The target is peptidyl-tRNA hydrolase from Neocallimastigaceae.

Target sequence: MEISLQSIVLFSVLTFTISYFAFNGTSNKKEINSNEEVIIKSKASKLNIVIRGDAKIDKQRLIKLATQSTLAAIDTASQYNPQVYRRWSREGQPKVTLKCPDENEMNNLIKSAKKYKVHVQSINDKTTNKPLILAVGPDYQDKVNMITGHLKLF

Starting nanobody, numbered sequentially like the target: QVQLQESGGGLVQPGGSLRLSCAASGSFFSKYNMGWYRQDPGKGRELVALISSIGDTYYAGSVKGRFTISRDNAKNTVYLEMSSLKPEDTAVYYCNAWTFDSSDGRRQFWGQGTQVTVSS

Co-folded model of the target and the binder:
Amino acid sequence: MEISLQSIVLFSVLTFTISYFAFNGTSNKKEINSNEEVIIKSKASKLNIVIRGDAKIDKQRLIKLATQSTLAAIDTASQYNPQVYRRWSREGQPKVTLKCPDENEMNNLIKSAKKYKVHVQSINDKTTNKPLILAVGPDYQDKVNMITGHLKLF
Amino acid sequence: QVQLQESGGGLVQPGGSLRLSCAASGSFFSKYNMGWYRQDPGKGRELVALISSIGDTYYAGSVKGRFTISRDNAKNTVYLEMSSLKPEDTAVYYCNAWTFDSSDGRRQFWGQGTQVTVSS
Repeated sequence: MEISLQSIVLFSVLTFTISYFAFNGTSNKKEINSNEEVIIKSKASKLNIVIRGDAKIDKQRLIKLATQSTLAAIDTASQYNPQVYRRWSREGQPKVTLKCPDENEMNNLIKSAKKYKVHVQSINDKTTNKPLILAVGPDYQDKVNMITGHLKLF
Repeated sequence: QVQLQESGGGLVQPGGSLRLSCAASGSFFSKYNMGWYRQDPGKGRELVALISSIGDTYYAGSVKGRFTISRDNAKNTVYLEMSSLKPEDTAVYYCNAWTFDSSDGRRQFWGQGTQVTVSS
């Protein structure tokens, strides 16, 4: 494979173009940023309820657990992230339900939430202590998307 | 069930320091959010500090900057490092644990308390 000076020049032009669009954005910085912090493009917020897709849960129990997960998020997030929690609550409490394939991915989401400083609260199986549902947020959607944006809707 | 046992209380001079410990018995300590509360005789319990199962913390305004909450999941223990102690910090300090499970919803447990007395 060959590497050309054209590739290096295109990379440089692309970085200038990205900066230009970020400067002309309406209310947001572009999501392209070299640091670890999440760029907040808007102050919209959401709560993402992540459900283990591999857990065999009937519909009645699942509805109960999703409701409990929302209550658990309210119980904890109002204390640990009150500013964004109050904004989310004021703006109609937008919620999304997502599917997570297994316990390993659930644990990866928890690690990602610590990295991006998003509060999470799990509902754990009483017997095994394994997380069945994870409430991510409420927090700015740009931060929540960094954690859960790869997951499919439930 | 979770049983909680506080220790480390005692008599200390103003400006001094104490370290409270709360040892938890039972399984699954890592799933619990933990907290410290304090109570004067005849008053309700006042929140002091919280630490979530994933390490997020909260402090009451009266102790922020002077107290530090931490946890060691390997030892099933939560700590409260208290510095720059004032007579107003005199109280019985209680450990609290709470969690959310698929059957019982929100569950919580309290310790018996440990006395902290700050006086000259």

All structures and effects on binding described here were computed, and none was measured.

## Candidate 1: positions 32, 98 and 100

Y32N+W98Y+F100Y increased predicted affinity and became the best design so far. In CDR3, F100 had lain against the target's A72, D75, T76, Q121 and I123, with a backbone hydrogen bond to N124. Tyrosine kept that seat and added a hydrogen bond to D75, a plausible source of the gain, though the changes were not separated. Position 98 only grazed the target with either ring, and position 32 made no lasting contact.

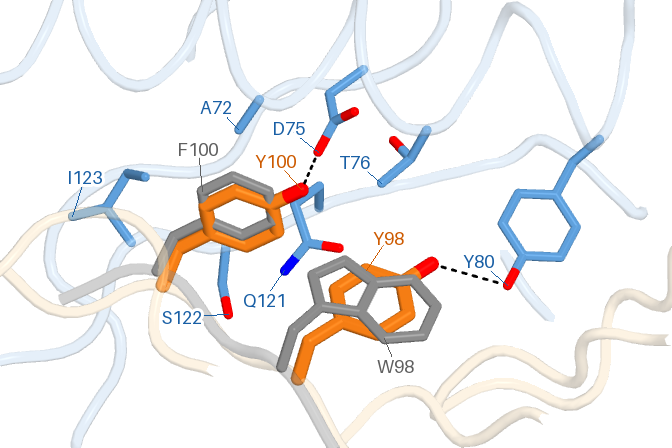
F100Y and W98Y near the target's D75, T76 and Y80, with old side chains gray, new ones orange and target residues blue. Only one of the repeated predictions is pictured each time, with dashes for its possible hydrogen bonds; the text follows the consensus of the predictions, so the two can differ.

## Candidate 2: positions 28, 31 and 104

F28L+K31R+D104N was predicted to impair binding and was set aside. Leucine rested on the target's N129 as phenylalanine had, while R31 reached N124 and P131 and hydrogen-bonded to the N129 backbone. Neutral N104 gave up the aspartate's salt bridge to the target's K126. With contacts both gained and lost, the cause was unclear.

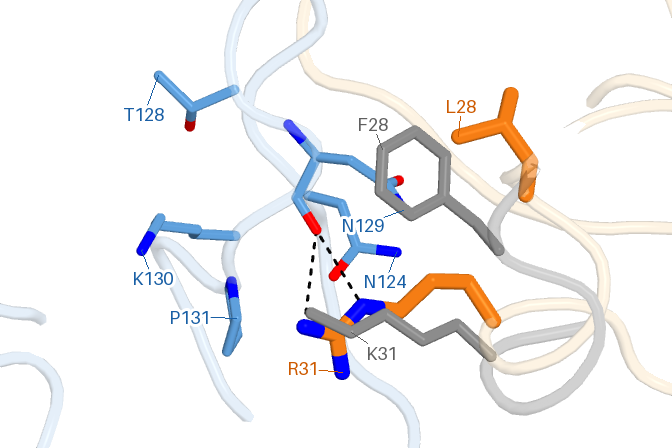
K31R and F28L beside the target's N124, N129 and P131.

## Candidate 3: positions 101 and 106

With D101S+R106T, predicted affinity fell sharply, and the pair was dropped. The binder's D101 had lain against the target's K126, and R106 had formed a salt bridge with D75. The variant could not be placed reliably, so its contacts are unknown. Threonine is too short and lacks the charge to replace arginine there, which may have contributed.

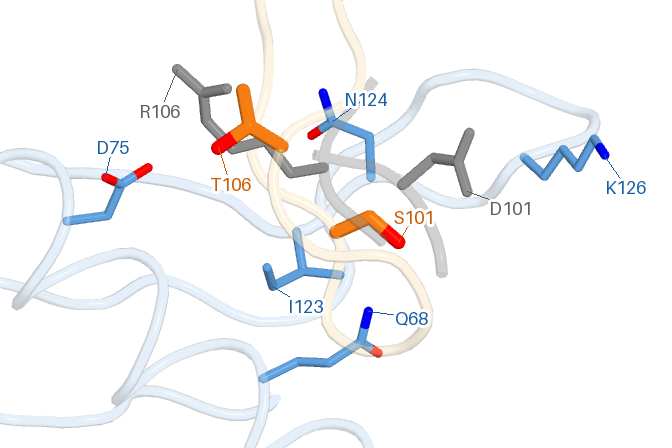
R106T and D101S laid onto the earlier design's pose, near the target's D75 and K126.

## Candidate 4: positions 31 and 56

K31I+D56I scored above the best design so far and replaced it. In CDR2, I56 traded the aspartate's hydrogen bond to the target's H119 for packing on that ring, and stayed against Y80. A hydrophobic side chain probably suits these aromatic neighbours, being cheaper to bury than a carboxylate. The binder's I54 gained contact with A113, while Y58 lost its packing on Y80. I31 left the lysine's contact with N129 without finding a steady partner.

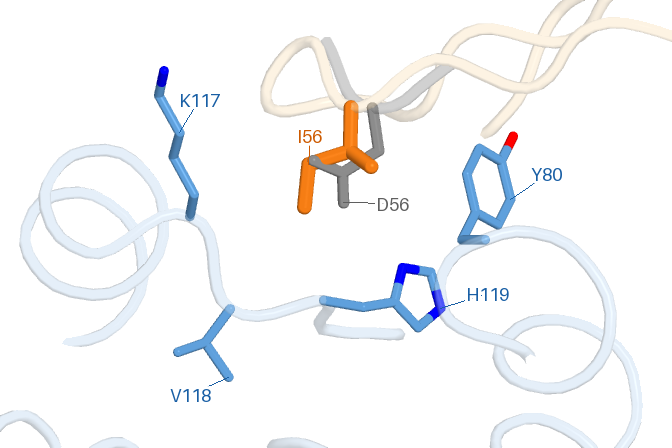
D56I among the target's Y80, V118 and H119.

## Candidate 5: positions 104 and 106

D104G+R106K was predicted to boost binding, and both changes were carried forward. K106 preserved the salt bridge to the target's D75. G104 surrendered the one to K126 and merely brushed Q68, so that bridge was evidently dispensable. Over in CDR1, S30 gained hydrogen bonds to the target's N129 backbone, and I31 settled on I110. Glycine may have let CDR3 relax and the nanobody seat itself better, but that is an inference.

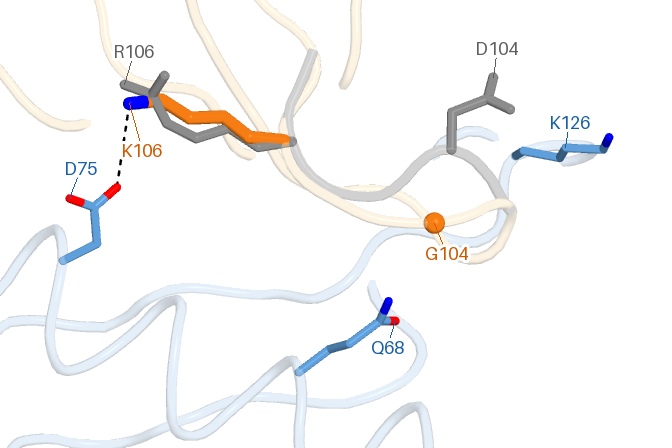
R106K and D104G with the target's Q68, D75 and K126.

## Candidate 6: positions 27 and 102

S27K+S102T left predicted affinity essentially unchanged and was not adopted. Position 27 only skimmed the target's N129 with either residue. T102 kept the serine's hydrogen bonds to the backbones of the target's N124 and K126, and added packing on L65 and D125. There seemed to be room for the extra methyl group, with no evident benefit.

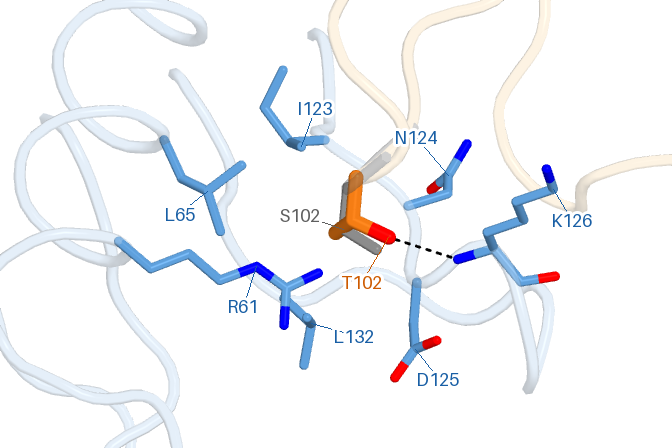
S102T beside the target's L65, N124, D125 and K126.

## Candidate 7: positions 29 and 102

F29L+S102G scored far below the best design so far. The binder's F29 had packed on the target's N129, which leucine hardly reached. G102 lost the hydrogen bonds to both N124 and K126, leaving only glancing contacts. Glycine has no hydroxyl and allows more backbone motion, so it may have loosened the pairing with the target, although both changes removed contacts.

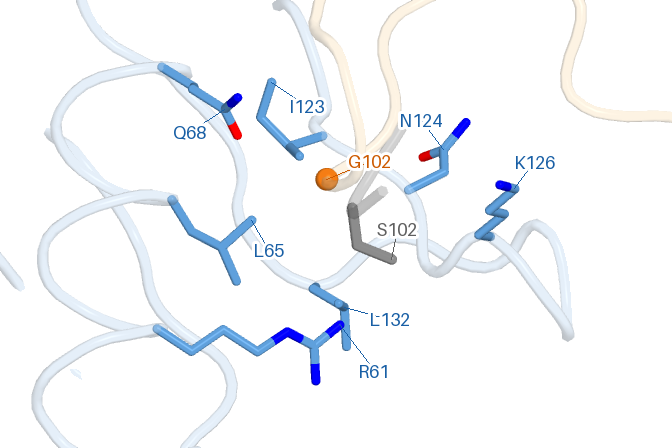
S102G near the target's L65, I123, N124 and K126.

## Candidate 8: positions 31 and 56

I31K+I56V was predicted to diminish binding greatly. The binder's I31 had packed on the target's I110 and S122, with its backbone bonded to N124, whereas lysine lay on N129 instead. V56, one carbon shorter than isoleucine, lost V118 and H119 and scarcely met Y80. The binder's S30 also lost its hydrogen bonds to N129, and N33 its bond to Y80. The two isoleucines probably helped hold their loops in place.

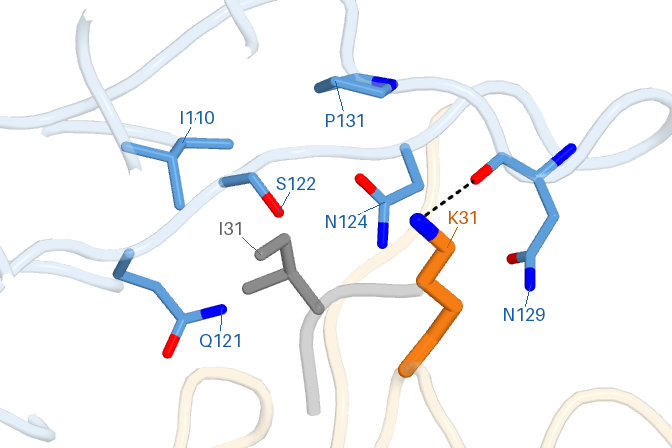
I31K with the target's I110, S122, N124 and N129.

## Candidate 9: positions 31, 33 and 100

A large decrease in predicted affinity followed I31A+N33E+Y100F. Alanine, presumably too small to reach the target's I110, made no steady contact. E33 held on to Y80 but lost the asparagine's hydrogen bond to Q121. F100 kept its backbone bond to N124 but had no hydroxyl to offer D75. The binder's N32 found new hydrogen bonds to Q121 and S122, while S30 and S52 lost theirs to N129 and Y80. No single change could be blamed.

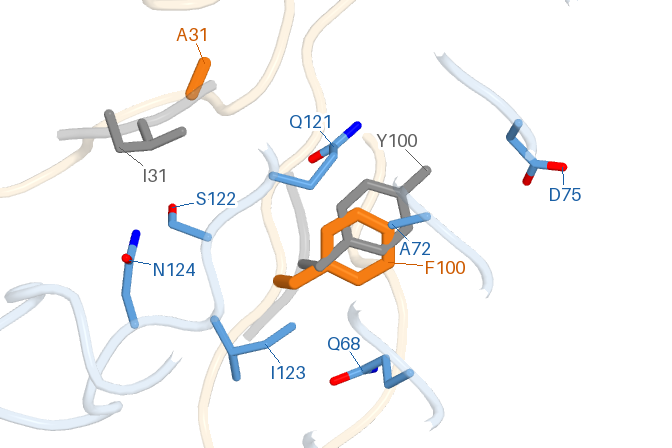
Y100F and I31A near the target's A72, D75, S122 and N124.

## Candidate 10: positions 29 and 100

F29M+Y100H was predicted to impair binding severely, and no trustworthy complex emerged. It replaced two of the binder's aromatic residues: F29 on the target's N129, and Y100 on A72, T76 and Q121. Histidine is smaller and more polar than tyrosine and might neither fill that site nor reach D75. Methionine lacks phenylalanine's flat face, so it could equally have contributed.

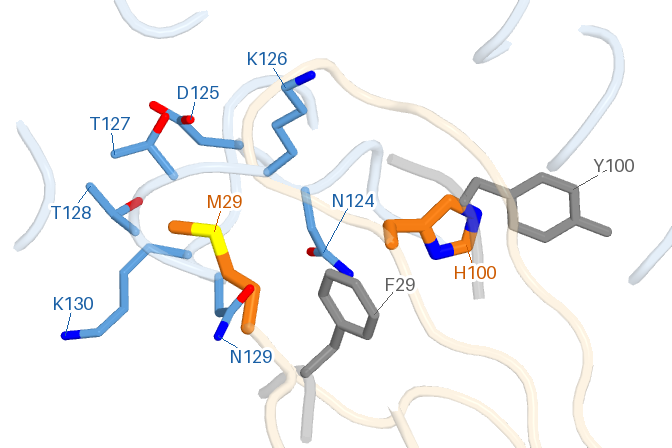
Y100H and F29M laid onto the earlier design's pose, with the target's N124 through K130.

## Candidate 11: positions 54, 56 and 102

Predicted affinity decreased with I54Y+I56G+S102N. Y54 kept the target's V120 but exchanged A113 and K114 for I110 and a hydrogen bond to S122. The binder's I31 moved from I110 to N129, perhaps displaced by that ring, and S30 lost its bonds to N129. G56 gave up nearly all of the isoleucine's packing. N102 retained the bonds to the target's N124 and K126 and added L65, D125 and L132, making it the least likely cause.

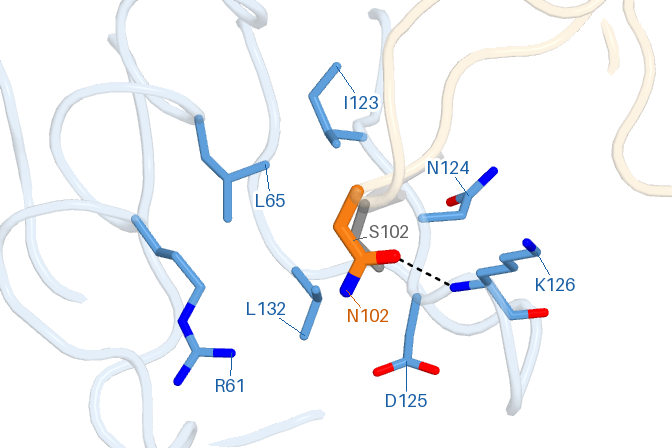
S102N among the target's L65, N124, D125, K126 and L132.

## Candidate 12: positions 50, 54 and 101

L50W+I54D+D101H scored far lower than the best design so far and yielded no dependable binding geometry. The binder's L50 had fitted against the target's Q79 and Y80, where tryptophan might be too bulky. I54 had covered A113, K114 and V120, a largely nonpolar patch on which a carboxylate would probably be costly to bury. D101 had been only loosely in contact.

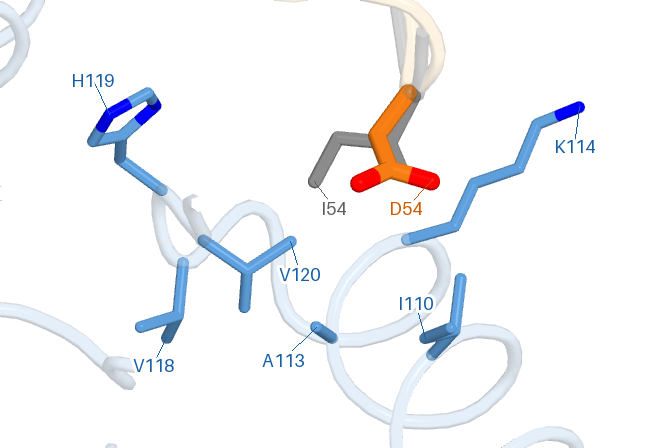
I54D laid onto the earlier design's pose, facing the target's A113, K114 and V120.

## Candidate 13: positions 58 and 101

Y58Q+D101H was predicted to diminish binding. Locally it looked promising: Q58 kept the tyrosine's contact with the target's Y80 and bonded to its backbone, while H101 packed on N124 and K126 and bonded to N129. However, the binder's S30 lost its bonds to N129 and I31 left I110, so histidine may have competed with CDR1. This complex still formed, which points to the CDR2 changes as the larger problem in candidate 12.

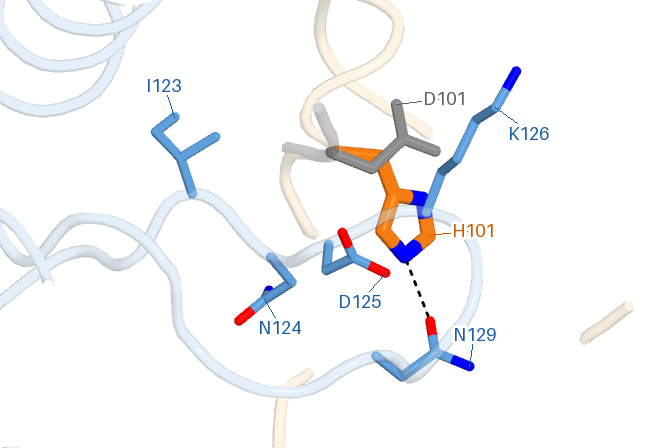
D101H beside the target's N124, K126 and N129.

## Candidate 14: positions 33 and 56

N33M+I56V caused a steep drop in predicted affinity, leaving the nanobody's placement uncertain. The binder's N33 had hydrogen-bonded to the target's Y80 and Q121, which a methionine side chain would do poorly. V56 had already fallen short of V118 and H119 in candidate 8, but in neither case was it tested alone.

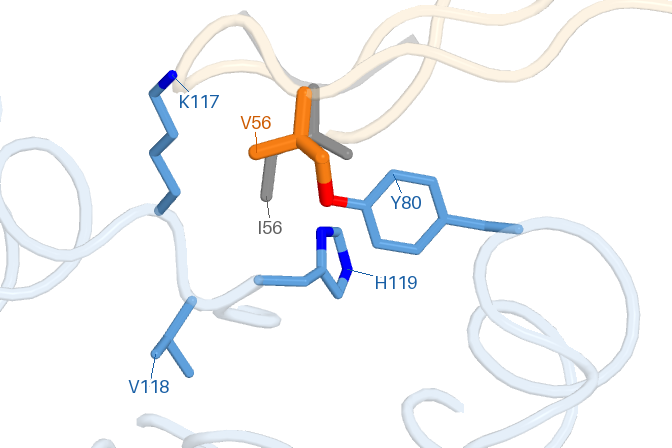
I56V with the target's Y80, V118 and H119.

## Candidate 15: positions 51, 104 and 106

I51L+G104S+K106Q was predicted to impair binding heavily, without a reliable model of the complex. The binder's I51 and G104 had made only marginal contacts, though either could influence loop shape. Glutamine removed the charge that paired K106 with the target's D75. As in candidate 3, losing that cation accompanied a collapse, alongside other changes.

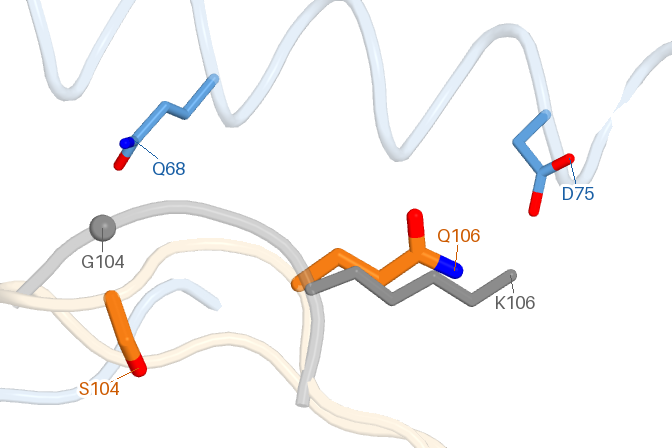
K106Q and G104S laid onto the earlier design's pose, near the target's Q68 and D75.

## The best design and what this target wants

Candidate 5 was best overall, with predicted affinity far above the starting design's and a confidently modelled interface. It carried K31I+Y32N+D56I+W98Y+F100Y+D104G+R106K.

Final sequence: QVQLQESGGGLVQPGGSLRLSCAASGSFFSINNMGWYRQDPGKGRELVALISSIGITYYAGSVKGRFTISRDNAKNTVYLEMSSLKPEDTAVYYCNAYTYDSSGGKRQFWGQGTQVTVSS

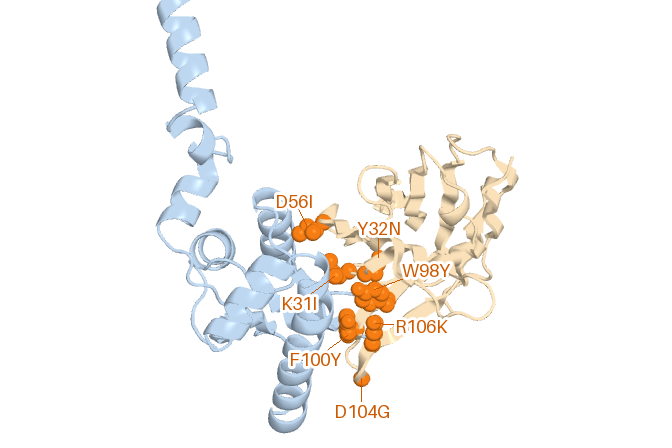
The final complex, with the target pale blue, the binder pale orange and side chains that differ from the start as orange spheres.

Because changes always came in groups, these preferences remain inferences. In CDR3, the predictions favor tyrosine at 100 and a positive residue at 106, both engaging the target's D75. The binder's positions 100 and 102 pair with the backbone of the target's N124, and 102 suits a small polar residue such as serine or threonine. Glycine at 104 did well without a salt bridge to K126.

In CDR1, they favor F29 and S30 against the target's N129, isoleucine at 31 on I110, and asparagine at 33 linking Y80 and Q121. In CDR2, they favor L50, S52 and Y58 around the target's Y80, with isoleucine at 54 on A113 and V120 and at 56 on Y80, V118 and H119.

They argue against a neutral residue at 106, glycine at 102, replacing F29 or N33, and shrinking or charging those isoleucines. Extra local contacts were no guarantee of stronger predicted binding, especially when CDR1 lost its hold on the target's I110 and N129 backbone.